# Substitution by substitution: a minibinder for a putative thioesterase

Our target was a putative thioesterase from Mycobacteriales.

Target sequence: MAEKSVVHTHRIPVRWSDFDMYRHMMNANYIELAQEARFAFAKDYFWSQDADFASVVRHLDVDFRYPLIWNGNHTVTVESQVTRVGNTSFTVYQEVKDTQGTVTCVIECVQVVVNEATQLPRPLTDKEKDILLNTAAVTVDE

Starting binder: GRVSIDFSPEEMKQLLLLQLLRRAERGEGAGSEEAVRRFLRRNRSFLEKVPNARFREAFARFS

This is the structural model for those sequences.
């Protein structure tokens, strides 16, 4: 797939119970939607290739911009994009979009790669860097 | 509005367990259940002190 976008897109079903009495998505649910999208990202780019890849969130920035309003449409879109690859870490930039394409929430997530057996941080492998860089919008030499 | 969160090493361990549990529940990745069992074995004393129902259920299921 030579024309594959550097942006990973994941569509997530939502239910009325994910919204408050004013039909606004609860703030905590945005974080869970972003987490679901990062799970799908790992599945699509790593586990589907039989890569033993595990990472954990070290830092999370969340910018709640607009209420996501339940309007009978049961699907939310999360776009995810790698914006930085370090030695043991990488950053995923995410946008939670409503059905109109409005960016309701922006998440920036710094993840640390861990060895599953030792549970300690470890350097990214060359293969892992290649996978992340293939999906990255910007590569910063640090 | 904006919120920033830095996770402590202990919180990162808890997040890692939750990720491993999710992988095992969904059958994602070879050895996903063994990864959970290994994590619980290595971190038993720490995790038993954390008041989290998902962790208690994990011990019951994977111990």
């Amino acid at each position: 797939m030579a024309e594959k976008s550097v942006v990973h897109t994941h569509r997530i079903p939502v239910r009325w119970s994910d919204f408050d009495m004013y039909r606004h998505m609860m703030n905590a649910n945005y974080i869970e939607l972003a987490q679901e999208a990062r799970f799908a990202f790992a599945k699509d780019y790593f586990w589907s290739q039989d890569a033993d890849f595990a990472s954990v969130v070290r830092h999370l920035d969340v910018d709640f911009r607009y209420p996501l309003i339940w309007n009978g449409n049961h699907t939310v879109t999360v776009e995810s994009q790698v914006t930085r690859v370090g030695n043991t870490s990488f950053t995923v930039y995410q946008e939670v979009k409503d059905t109109q394409g409005t960016v309701t929430c922006v998440i920036e997530c710094v993840q640390v790669v861990v060895n599953e057996a030792t549970q300690l941080p470890r350097p990214l492998t060359d293969k892992e860097k290649d996978i992340l860089l293939n999906t990255a919008a910007v590569t910063v030499d640090e | 509005g904006r919120v920033s969160i830095d996770f402590s090493p202990e919180e990162m361990k808890q997040l890692l367990l939750l990720q491993l549990l999710r992988r095992a529940e969904r059958g994602e990745g070879a050895g996903s259940e063994e990864a959970v069992r290994r994590f619980l074995r290595r971190n038993r004393s720490f995790l038993e002190k954390v008041p989290n129902a998902r962790f208690r259920e994990a011990f019951a299921r994977f111990s």

Every structure and every verdict on binding here was computed, not measured.

## 1. D6I and F39Y

We began with D6I and F39Y, and relative to the starting design, predicted binding deteriorated. On the binder's strand, Asp6 had hydrogen-bonded to target His59. Isoleucine could only rest against that ring, and neighbouring Ile5 lost its backbone hydrogen bond to the same histidine. In the binder's second helix, Tyr39 touched target Gln119 as phenylalanine had. The lost polar contacts seemed the likelier cause, and the start remained our working design.

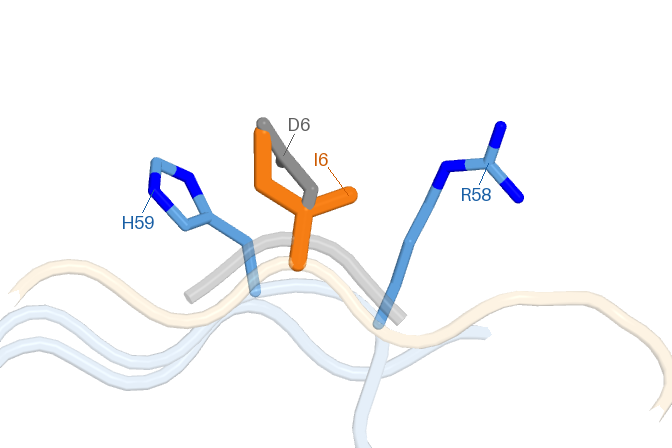
D6I beside target Arg58 and His59, with the old side chain gray, the new one orange and target residues blue. Dashes in these pictures mark polar contacts in a single prediction; the discussion ignores those that don't recur across predictions.

## 2. L15Q and A30K

L15Q and A30K were expected to leave affinity intact. In the binder's first helix, Leu15 had only grazed target Val56 and Val57; glutamine settled against both and hydrogen-bonded to the Val57 backbone. Binder loop position 30 made no lasting contact either way. Other contacts slipped, perhaps offsetting the gain, and the pair was not kept.

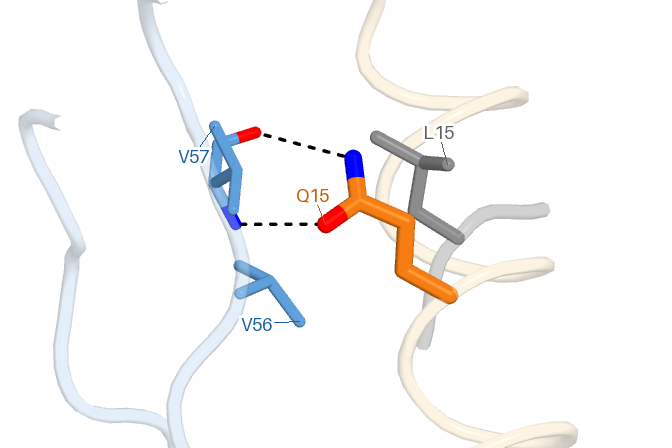
L15Q beside target Val56 and Val57.

## 3. E28L and R42K

Binding-wise, the E28L and R42K variant was predicted to be unchanged. Leucine in the binder's loop gave up a salt bridge to target Lys43 but still lay against Phe39, Lys43 and Trp47. Binder position 42 moved its hydrogen bond from the backbone of target Ala117 to that of Thr118. Neither substitution was carried forward.

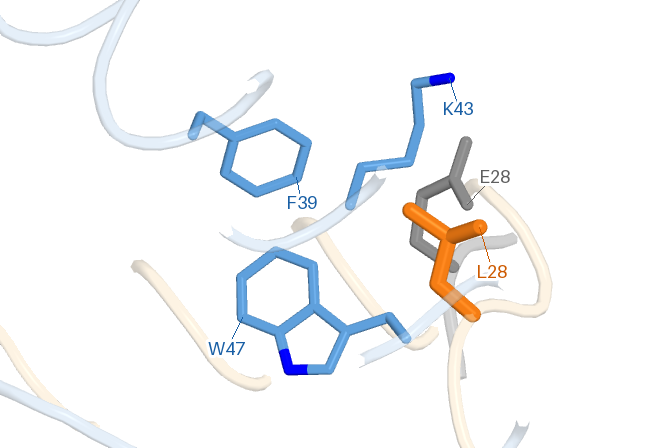
E28L with target Phe39, Lys43 and Trp47.

## 4. V3F and M12W

Next came V3F and M12W, and predicted binding deteriorated sharply. Binder Val3 had paired backbone to backbone with target Val62, while Met12 had nestled against target Val56, Arg58 and Val112. The variant could not be placed reliably, so there were no new contacts to read. One or both aromatic rings may have been too bulky, and both were dropped.

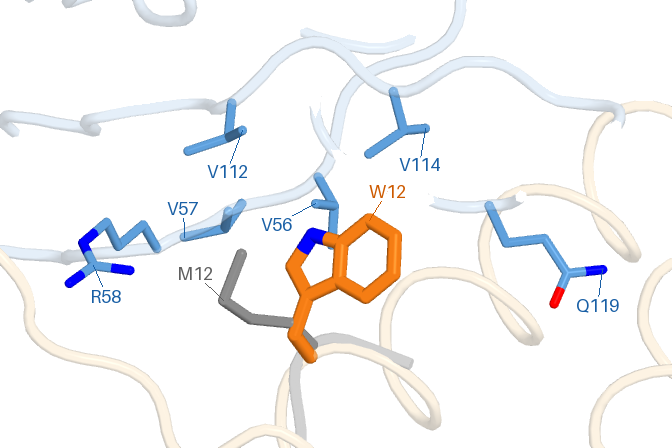
M12W laid onto the earlier design's pose, near target Val56, Arg58, Val112 and Val114.

## 5. A35R

A35R was expected to raise affinity for the target. From the binder's second helix, alanine had scarcely reached target Glu116. Arginine formed salt bridges with target Asp52 and Glu116 and hydrogen-bonded to the Ala51 backbone. A long, positive side chain apparently suited this acidic gap between loops, even though binder Arg23 surrendered its own bridge to Glu116. This became the working design.

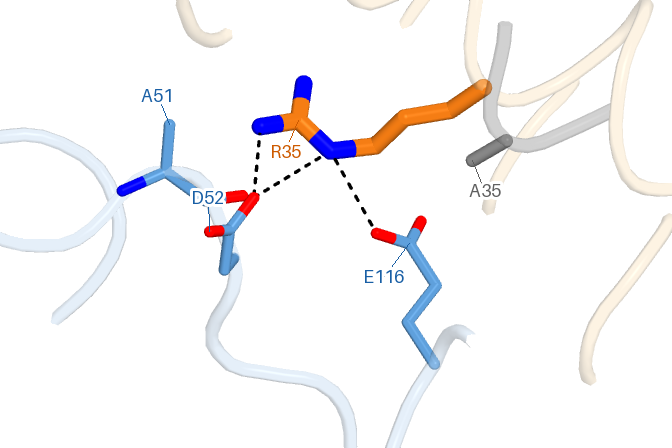
A35R with target Ala51, Asp52 and Glu116.

## 6. R2K and R22Y

The R2K and R22Y variant was impaired in modelled binding. Lys2 stayed against target Asp63 but lacked arginine's salt bridge. In the first helix, Tyr22 kept contact with target Phe39 and added Trp47, while binder Arg26 lost both Phe39 and its bridge to target Glu36. The ring may have displaced its neighbour, though the pairing left the cause open. We kept neither substitution.

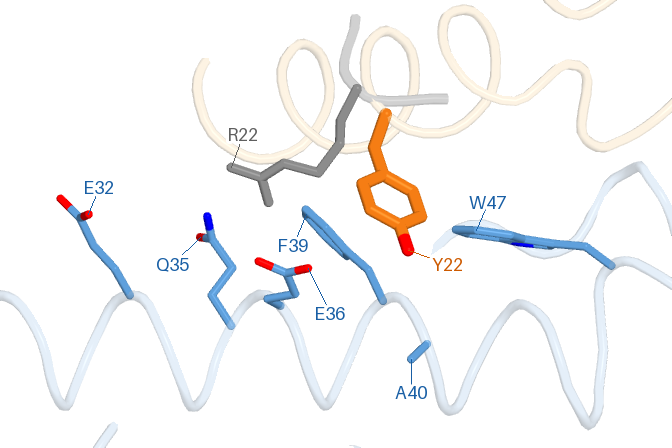
R22Y near target Gln35, Glu36, Phe39 and Trp47.

## 7. G1S and L17F

With G1S and L17F, predicted binding improved on the working design. Ser1 made the same backbone pairing with target Phe64 as glycine had, and binder position 17 had no persistent target contact before or after. The contacts did not explain this result; a less flexible strand end or a better-filled binder core were only possibilities. Both substitutions were carried forward.

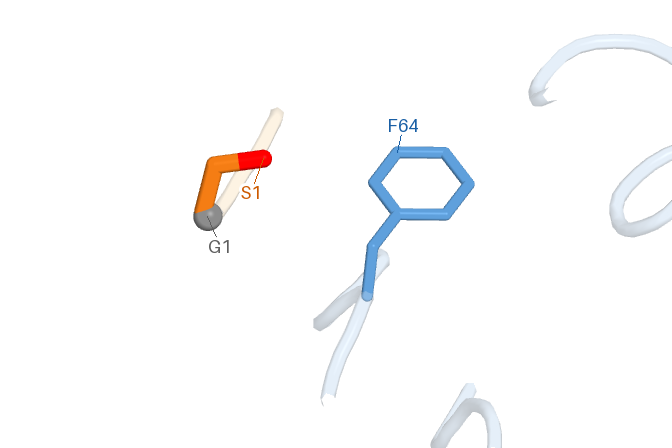
G1S beside target Phe64.

## 8. R2K and F7R

R2K and F7R were expected to lower affinity. Lys2 again lacked the bridge to target Asp63. Arg7 preserved phenylalanine's contacts with target Val57 and Arg58, including the backbone pairing, but put a positive charge beside Arg58, plausibly a poor exchange for an aromatic ring. Farther away, binder Arg38 lost its bridge to target Glu116. The pair was set aside.

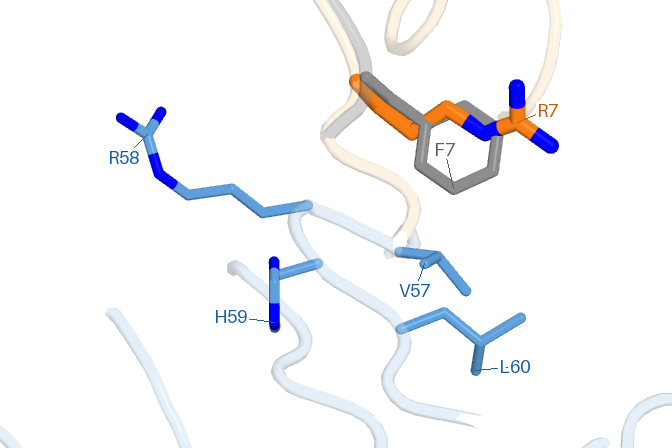
F7R along target Val57, Arg58, His59 and Leu60.

## 9. L16R

Binding-wise, the L16R variant was predicted to be impaired. Leucine in the first helix had sat against target Val114 and Gln119. Arginine left Val114, touched Ala54, bridged to Glu116 and hydrogen-bonded to Gln119. Meanwhile, binder Asn43 lost its bond to Gln119, and binder Gln19 left target Trp47. The new polar contacts apparently could not repay the lost hydrophobic fit and disturbed neighbours, so leucine stayed.

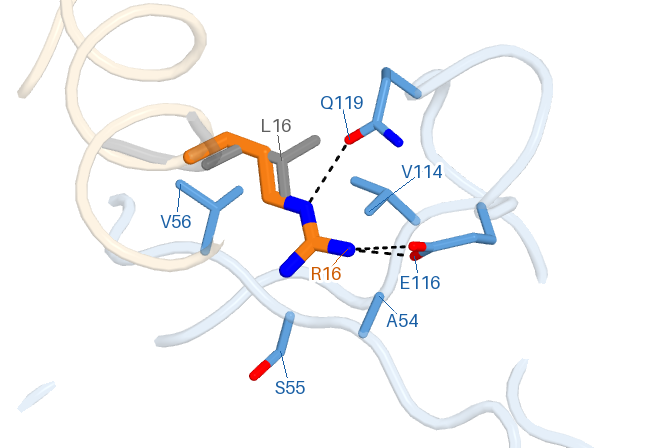
L16R near target Ala54, Val114, Glu116 and Gln119.

## 10. S4K and F7Y

This step brought S4K and F7Y, and computed binding persisted unchanged. On the binder's strand, Lys4 replaced serine's hydrogen bond to target Asp61 with a salt bridge. Tyr7 retained phenylalanine's contacts and also reached target Leu60, suggesting that another aromatic ring could fit there. The added contacts brought no clear benefit, and the working design stood.

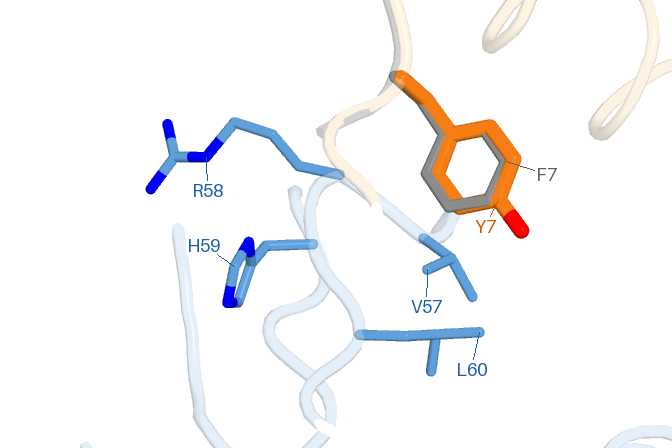
F7Y along target Val57, Arg58, His59 and Leu60.

## 11. R2K and R42V

R2K and R42V were expected to leave affinity much as it was. Lys2 lost the bridge to target Asp63, and the short Val42 gave up arginine's hold on target Ala117. Both contacts therefore looked dispensable, which pointed toward R22Y and F7R as the likelier liabilities in steps 6 and 8. This pair was not adopted.

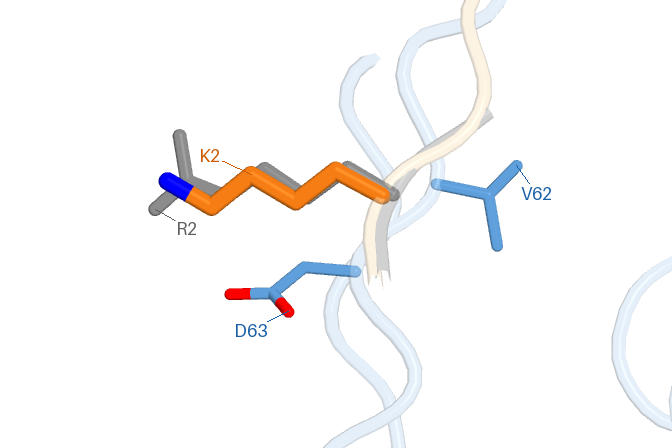
R2K beside target Val62 and Asp63.

## 12. S4K and L15Q

The S4K and L15Q variant was improved in predicted binding. Lys4 lay against target Asp61 in place of serine's hydrogen bond, and binder Arg2 gained a bridge to that aspartate. Where Leu15 had touched target Val56, glutamine also reached Val57 and hydrogen-bonded to its backbone, which a leucine side chain cannot do. Binder Val3 gained contact with target Phe64.

Each substitution had appeared earlier in a neutral pair, so neither could take the credit alone; small gains along the target's strand may have added up. Both joined the working design.

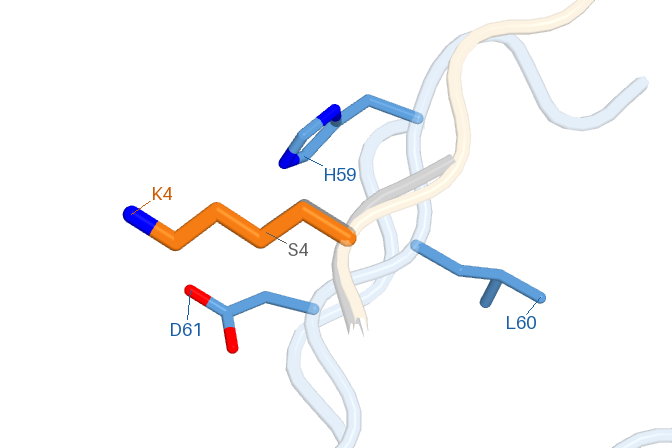
S4K with target His59, Leu60 and Asp61.

## 13. L18A and Q19I

After L18A and Q19I, modelled binding held level with the working design. In the first helix, position 18 had no regular target partner as leucine or alanine. Ile19 stayed against target Trp47 but lost glutamine's hydrogen bond to the Ser55 backbone, suggesting that this bond was not essential. We carried neither forward.

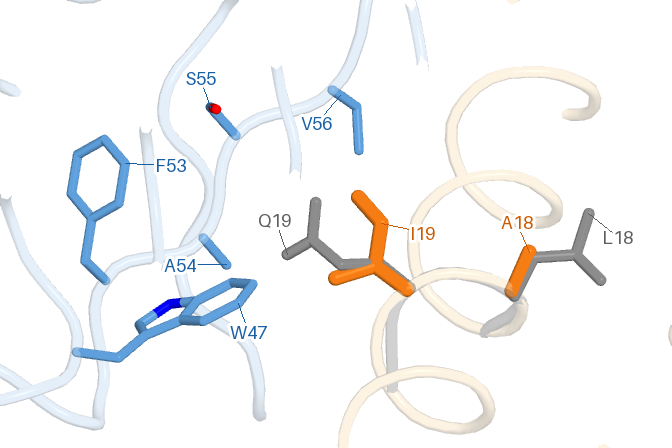
Q19I and L18A near target Trp47, Phe53, Ala54, Ser55 and Val56.

## 14. R61K

R61K was expected to leave affinity intact. This position in the binder's third helix made no sustained target contact with either side chain, and the positive charge was conserved, which probably explained the indifference. Arginine stayed.

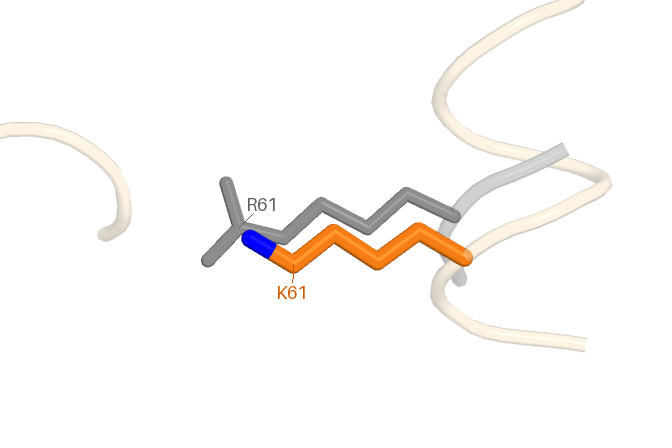
R61K, with no target residue close enough to be drawn.

## 15. R2V and N43L

Binding-wise, the R2V and N43L variant was predicted to be severely impaired. Val2 still touched target Asp63 but could not bridge to Asp61, and binder Lys4 also left Asp61. In the second helix, Leu43 lost asparagine's hydrogen bond to target Gln119, and binder Arg38 lost its bridge to target Glu116. Stripping polar contacts from separate regions may explain the size of the drop, though the blame could not be divided. Both substitutions were discarded.

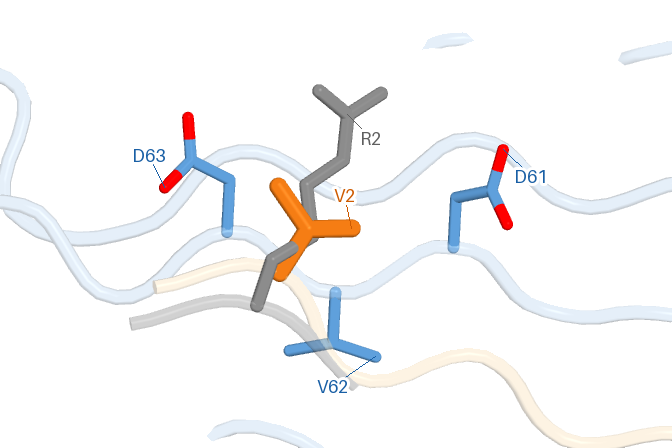
R2V beside target Asp61, Val62 and Asp63.

## 16. R2K and Q19I

With R2K and Q19I, predicted binding remained about the same. Lys2 kept contact with target Asp63 without bridging to Asp61. Ile19 lost the bond to target Ser55 and only brushed Trp47 and nearby residues. Losing the Asp61 bridge thus seemed insufficient by itself to explain the previous step. The working design stayed as it was.

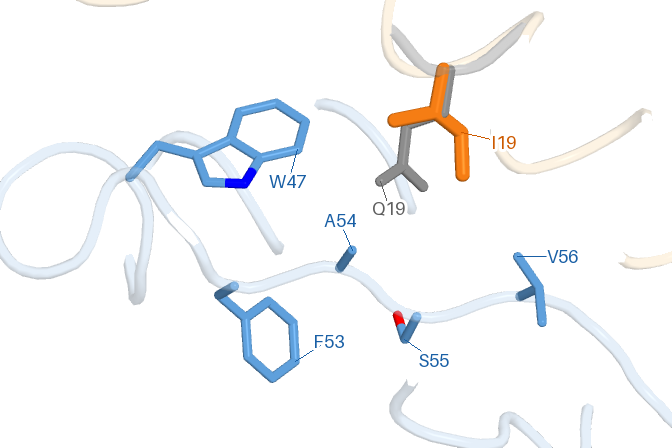
Q19I near target Trp47, Phe53, Ala54, Ser55 and Val56.

## 17. R2K and E28L

R2K and E28L were expected to preserve affinity. Lys2 again gave up the bridge to target Asp61, while Leu28 traded the bridge to target Lys43 for added contact with Trp47. Binder Arg26 also lost its bridge to target Glu36. These charge pairs may have contributed little, or the hydrophobic contact may have compensated. Neither substitution was kept.

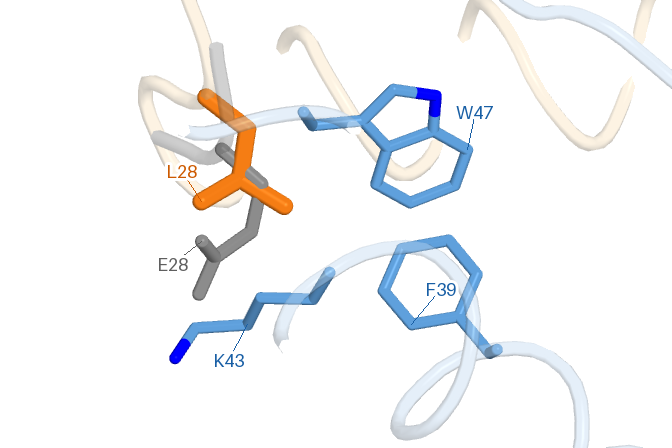
E28L with target Phe39, Lys43 and Trp47.

## What the target wanted

The best design came from step 12 and carried G1S, S4K, L15Q, L17F and A35R. Its predicted binding was far better than the start's, and its interface was modelled with confidence.

Final binder: SRVKIDFSPEEMKQQLFLQLLRRAERGEGAGSEERVRRFLRRNRSFLEKVPNARFREAFARFS

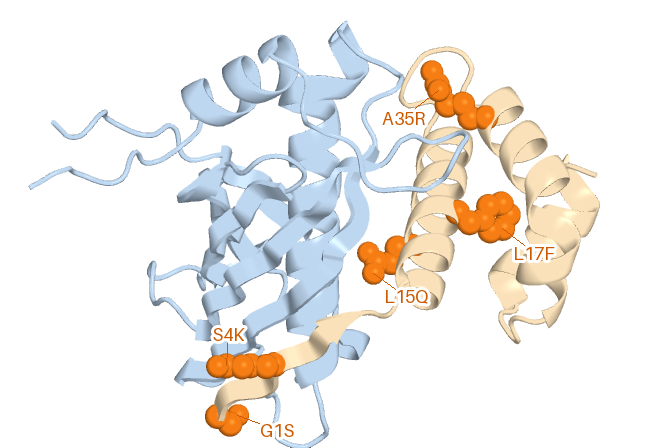
The final complex, with the target pale blue, the binder pale orange and side chains that differ from the start as orange spheres.

The predictions favored a binder strand whose positions 1, 3, 5 and 7 paired with the target backbone from Phe64 to Arg58. Along it, they favored a positive side chain at 2 near target Asp61 and Asp63, a hydrogen-bonding one at 6 for His59, and an aromatic ring at 7, although all of this came from paired substitutions.

In the binder's first helix, they favored keeping Met12 and the hydrophobic Leu16, with Gln15, which arrived alongside Lys4, bonding to the target backbone. In the second, the clearest lesson was Arg35 between target Asp52 and Glu116, the only gain isolated to a single substitution. Binder Arg38 against target Glu116, and Asn43 against target Gln119, also looked worth preserving, since the variants seen to lose either contact fared worse. Ser1 and Phe17 helped as a pair, for unclear reasons.

Binder positions 18, 19, 28, 30, 42 and 61 tolerated what was tried. The predictions disfavored arginine at 16 and the pairs containing Ile6, Arg7 or Tyr22. Above all, they disfavored large aromatics at 3 and 12 together, and hydrophobic replacements at 2 and 43 together.